Antibody Fv variants against Cyanidium caldarium ycf53

The target was ycf53, an uncharacterized protein from the red alga Cyanidium caldarium. The site consisted mostly of loops, in which aromatic and aliphatic side chains lay among charged ones. Every structure here was modelled, and every statement about binding is a prediction drawn from those models, not a measurement.

Target sequence: MNRIRFISLILNLDSCDSNIQEYSRLAYVHDLNKLMDENFVSLLLIILKLAKNSKRLQPTYHNVYLFNLLKSYALSEIDGYVLGHFSRGFVNTLMHYKNAQYETLESLLSANNFFEANKFTQQILLELAGEQSKQRNWMYFTDVHSINHQSVSDLNHLWELYSQGNFGFSIQKRIWISVNKNWKKFWKKIGWINSNSKWLKYPGEFMWAVNAPPGHLPLFNQLRGVYVLEFIFDYYL

Starting Fv: VH: QVQLVQSGAEVKKPGASVKVSCETSGYTFTSYGISWVRQAPGHGLEWMGWINAYMGDTVYAQKLQGRVTMTTDTSTSTAYMELRSLRSDDTAVYYCARDEWMSENDFDYWGQGTLVTVSS VL: DIQMTQSPSSVSASVGDRVTITCRASQGISSDLAWFQHKPGKAPKLLIYSASSLQSGVPSRFSGSGSGTDFTLTISSLQPEDFATYYCQQYNRHPLTFGQGTRLEIK

Numbering is sequential along each chain and follows no antibody scheme. Binder residues are marked heavy-chain or light-chain, and unmarked residues belong to the target. Each mutant was compared with its parent, the best design up to that point.

The first mutant carried heavy-chain D57W, replacing a CDR-H2 aspartate that lay against W199 and hydrogen-bonded to it. It was predicted to be a far poorer binder than the parent. No reliable pose emerged, so loss of the hydrogen bond and crowding by the indole remained only possible causes.

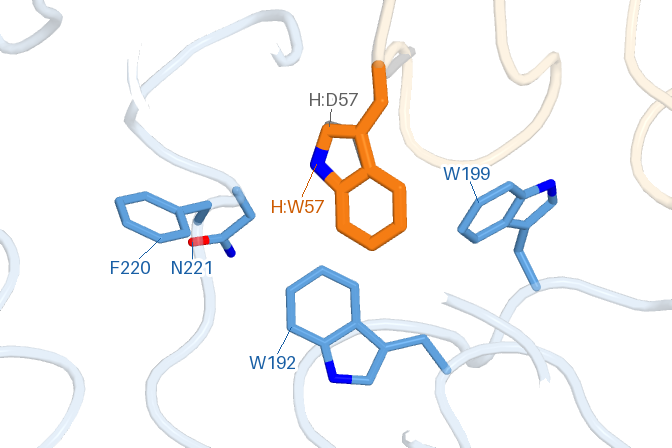
Heavy-chain D57W near W192, W199 and F220, with the parent overlaid on the mutant pose, the old side chain gray, the new one orange and target residues blue. Only one of the repeated predictions is pictured each time, with dashes for its possible hydrogen bonds; a bond that most other predictions lack is treated as absent in the text.

Heavy-chain M55F changed a CDR-H2 methionine that touched W187 and L223. The edit left the predicted hold on the target tighter and was carried forward. Phenylalanine met the same residues, suggesting that a rigid ring suited this hydrophobic patch better than a flexible thioether.

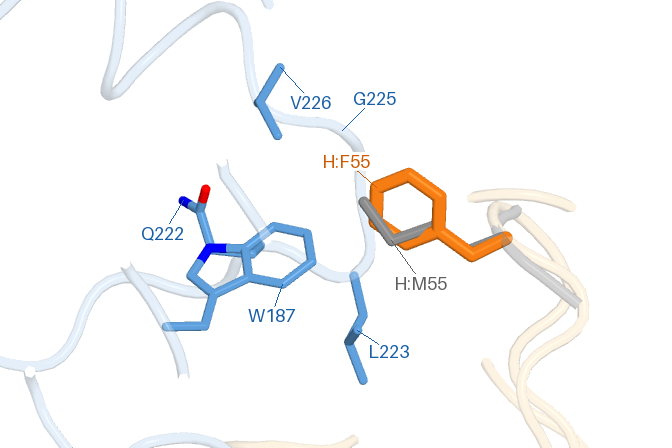
Heavy-chain M55F with W187, L223 and V226.

Heavy-chain W101F altered a CDR-H3 tryptophan that contacted W199, F206, N221 and L223 and hydrogen-bonded to the L200 backbone. This mutant was predicted to bind far worse and could not be placed with confidence. Phenylalanine is smaller and lacks the indole NH, so both packing and the hydrogen bond probably suffered.

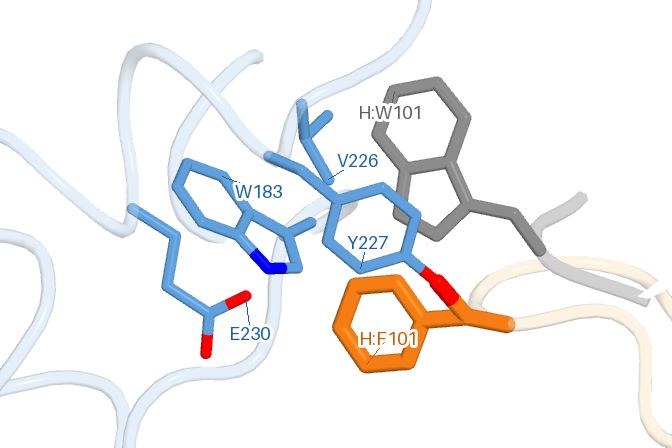
Heavy-chain W101F near W183, V226 and Y227, with the parent overlaid on the mutant pose.

Heavy-chain N52Y+D57Y replaced the CDR-H2 asparagine touching L223 and the aspartate bonded to W199. The mutant was expected to bind less avidly than the parent. Both tyrosines reached L223, and heavy-chain Y57 still touched W199, though without the hydrogen bond. Heavy-chain F55 lost W187 and L223, and heavy-chain T58 lost its backbone bond to K198, so the added rings seemed to displace useful neighbours.

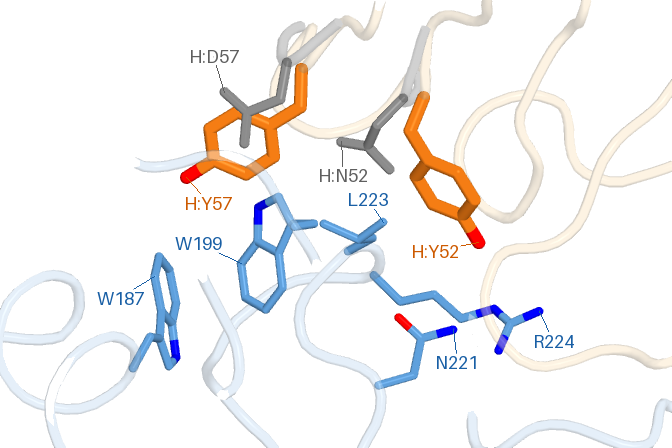
Heavy-chain N52Y+D57Y with W187, W199 and L223.

Heavy-chain S103W+E104L was combined with light-chain H94Y. In the parent, the serine grazed Y202, the glutamate formed a salt bridge with K119, and the histidine lay against K201 and made a backbone hydrogen bond to E205. With these edits, modelled binding appeared greatly diminished. There was no dependable pose, and although leucine could not have kept the salt bridge, no single edit could be blamed.

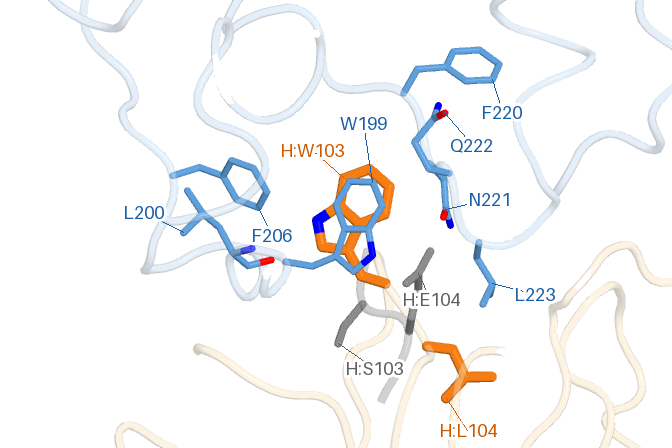
Heavy-chain S103W+E104L near W199, F206 and F220, with the parent overlaid on the mutant pose.

Heavy-chain S103G alone removed the CDR-H3 side chain that brushed Y202. The prediction was for a much poorer binder than the parent, with no settled pose. So slight a contact did not explain the result, but glycine may have made the loop too flexible to hold its binding shape.

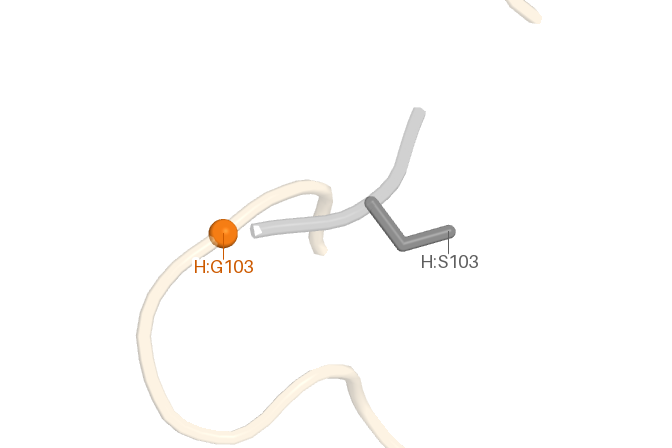
Heavy-chain S103G, with the parent overlaid on the mutant pose and no target residue near enough to draw.

The next mutant joined heavy-chain V59D+M102L to light-chain H94Y. The valine had no steady contact, the methionine touched Q122, Y202, L219, F220 and N221, and the histidine met K201 and E205. Together the edits tightened the predicted hold, and all three were carried forward.

Heavy-chain D59 now lay against K198, heavy-chain L102 exchanged Q122 for F206, and light-chain Y94 kept the histidine's contacts. Heavy-chain W101 gained W192 and heavy-chain E104 gained Y202. Heavy-chain D57 stopped packing against W199, and backbone hydrogen bonds from light-chain Y91 to K201 and from light-chain N92 to G204 were lost. An acid beside a lysine and a branched side chain among hydrophobic residues were both plausible gains, but their contributions could not be separated.

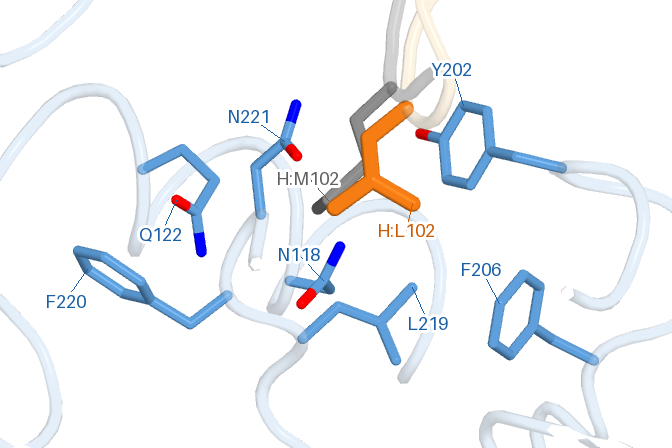
Heavy-chain M102L with Y202, F206, L219 and F220.

Heavy-chain E104M replaced the glutamate that paired with K119 and touched Y202. The mutant was computed to bind far worse, and its position on the target was uncertain. Methionine offers similar length without the charge, which pointed to a need for the salt bridge and agreed with the earlier mutant bearing leucine here.

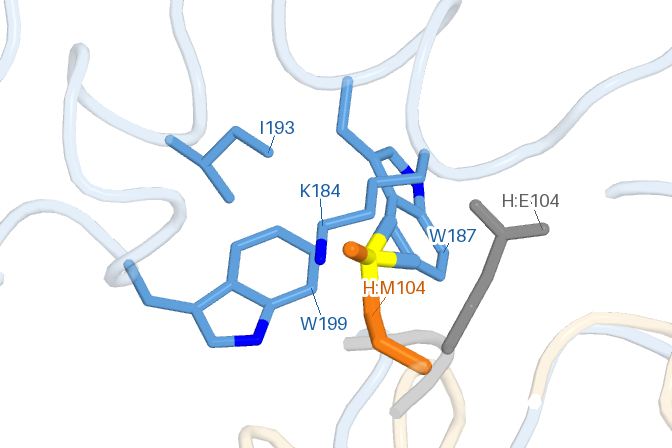
Heavy-chain E104M near K184, W187 and W199, with the parent overlaid on the mutant pose.

Heavy-chain T58R+D59V was paired with light-chain Y94H. The threonine had made a backbone hydrogen bond to K198, the aspartate had rested against that lysine, and the tyrosine had contacted K201 and E205. This mutant was expected to bind far less avidly than the parent and gave no trustworthy pose. Adding a positive charge and removing a negative one near K198 may have been unfavourable, although no edit was isolated.

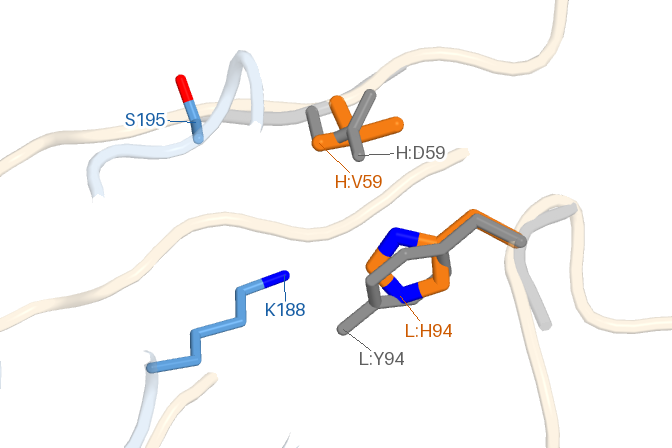
Heavy-chain D59V and light-chain Y94H with K188 and S195, the parent overlaid on the mutant pose.

Heavy-chain D59V+W101M removed the aspartate beside K198 and the tryptophan that engaged W192, W199, L200, F206, N221 and L223. In the presence of both edits, predicted binding was sharply reduced, and new contacts could not be assigned. Methionine, like phenylalanine before it, could not reproduce the indole's broad face or hydrogen bond. That probably mattered, though the valine may have contributed.

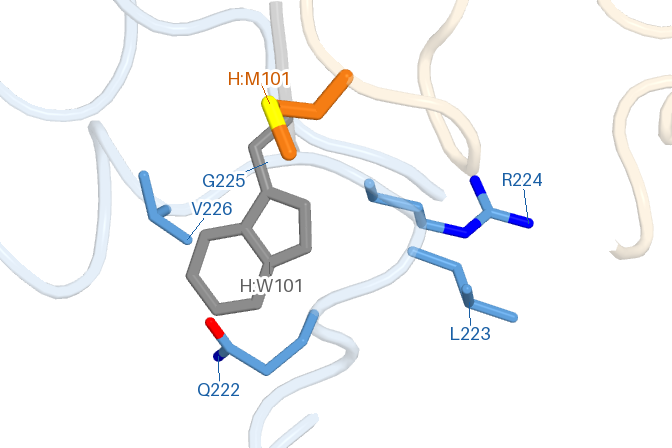
Heavy-chain W101M near Q222, L223 and R224, with the parent overlaid on the mutant pose.

Heavy-chain N52T+T58Y changed the asparagine against L223 and the threonine bonded to K198. The mutant was predicted to be on par with the parent, which was retained. Both contacts survived, the second presumably because a backbone bond depends little on the side chain. Heavy-chain T28 gained W138 and heavy-chain D57 packed against W199 again, while heavy-chain Y54 lost L223 and heavy-chain E104 lost Y202. These shifts may have cancelled out.

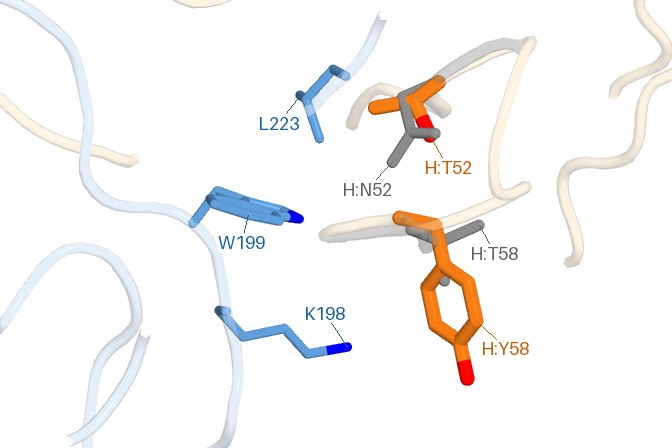
Heavy-chain N52T+T58Y with K198, W199 and L223.

Heavy-chain N52S was combined with light-chain D32W, altering the same asparagine and a CDR-L1 aspartate that touched only P203. The pair left the modelled hold tighter, and this mutant became the parent. Serine kept the L223 contact, while tryptophan spread across F115, P203 and G204. New packing also formed between heavy-chain D57 and W199, heavy-chain E104 and F115, and light-chain Y91 and K201. Covering the phenylalanine and proline with an indole was a plausible source of the gain, but neither edit was examined alone.

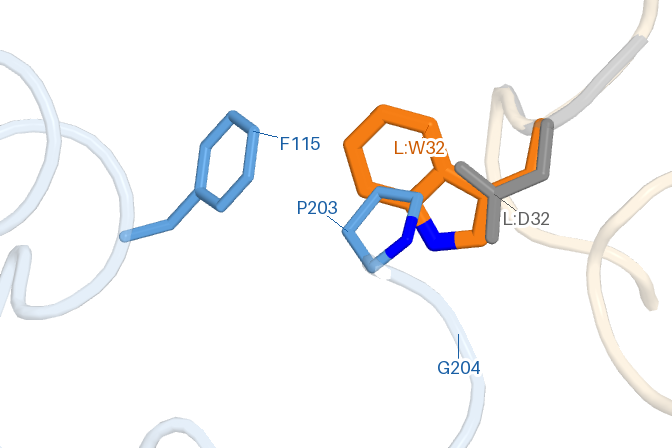
Light-chain D32W with F115, P203 and G204.

Light-chain Y94E replaced the CDR-L3 tyrosine that rested on K201 and made a backbone hydrogen bond to E205. The mutant was predicted to bind slightly worse. Glutamate kept both contacts, but heavy-chain S52 lost L223, heavy-chain D59 lost K198 and light-chain W32 lost G204. No salt bridge to K201 appeared, perhaps because heavy-chain D106 already paired with that lysine and the acidic E205 was close by.

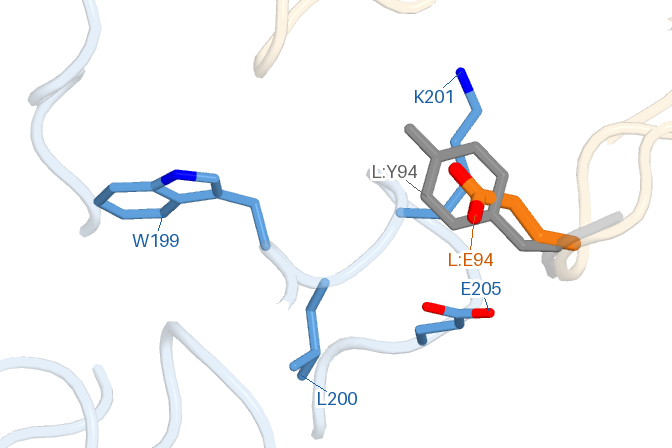
Light-chain Y94E with W199, K201 and E205.

Heavy-chain S103M lengthened the side chain that lightly touched Y202. The mutant was expected to bind about as avidly as the parent and was not kept. Methionine also made only marginal contact with Y202. Heavy-chain E100 gained a hydrogen bond to N221, whereas heavy-chain S52 lost L223, heavy-chain D59 lost K198 and heavy-chain E104 lost F115. Taken with the glycine mutant, this suggested that the position mattered more for loop conformation than for contact.

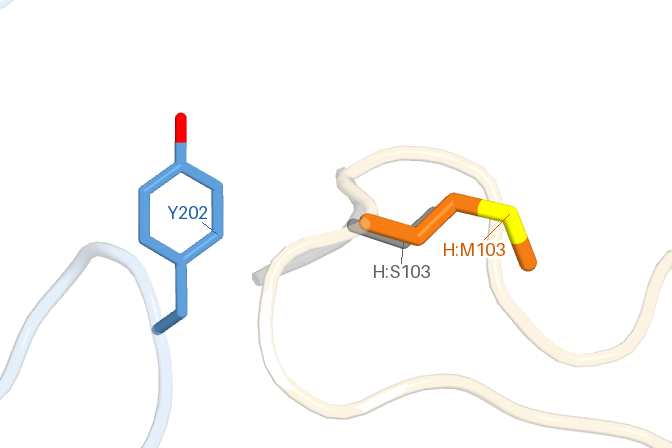
Heavy-chain S103M with Y202.

The best design overall carried heavy-chain N52S+M55F+V59D+M102L and light-chain D32W+H94Y. It was predicted to bind far better than the starting Fv, and its interface was modelled with confidence.

Final Fv: VH: QVQLVQSGAEVKKPGASVKVSCETSGYTFTSYGISWVRQAPGHGLEWMGWISAYFGDTDYAQKLQGRVTMTTDTSTSTAYMELRSLRSDDTAVYYCARDEWLSENDFDYWGQGTLVTVSS VL: DIQMTQSPSSVSASVGDRVTITCRASQGISSWLAWFQHKPGKAPKLLIYSASSLQSGVPSRFSGSGSGTDFTLTISSLQPEDFATYYCQQYNRYPLTFGQGTRLEIK

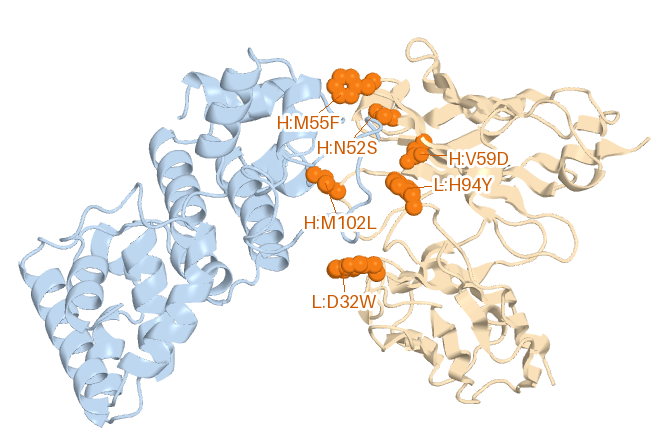
The final complex, with the target pale blue, the binder pale orange and side chains that differ from the start shown as orange spheres.

The predictions favoured an interface built around CDR-H3. Its core was heavy-chain W101, which filled an aromatic patch and bonded to the L200 backbone, with heavy-chain L102 packed alongside. Acidic side chains matched the surrounding positive charges: heavy-chain E104 with K119, heavy-chain E100 with R224, heavy-chain D106 with K201, and heavy-chain D59 beside K198. Of these, only heavy-chain E104 was edited alone.

Around that core, the models preferred phenylalanine at heavy-chain position 55, against W187 and L223. They also favoured tryptophan at light-chain position 32, tyrosine at light-chain position 94 and a small polar residue at heavy-chain position 52, although each of these arrived with other edits. They argued against shrinking heavy-chain W101, neutralizing heavy-chain E104, placing glycine at heavy-chain position 103 or a bulky ring at heavy-chain position 57, and, less certainly, adding positive charge near K198.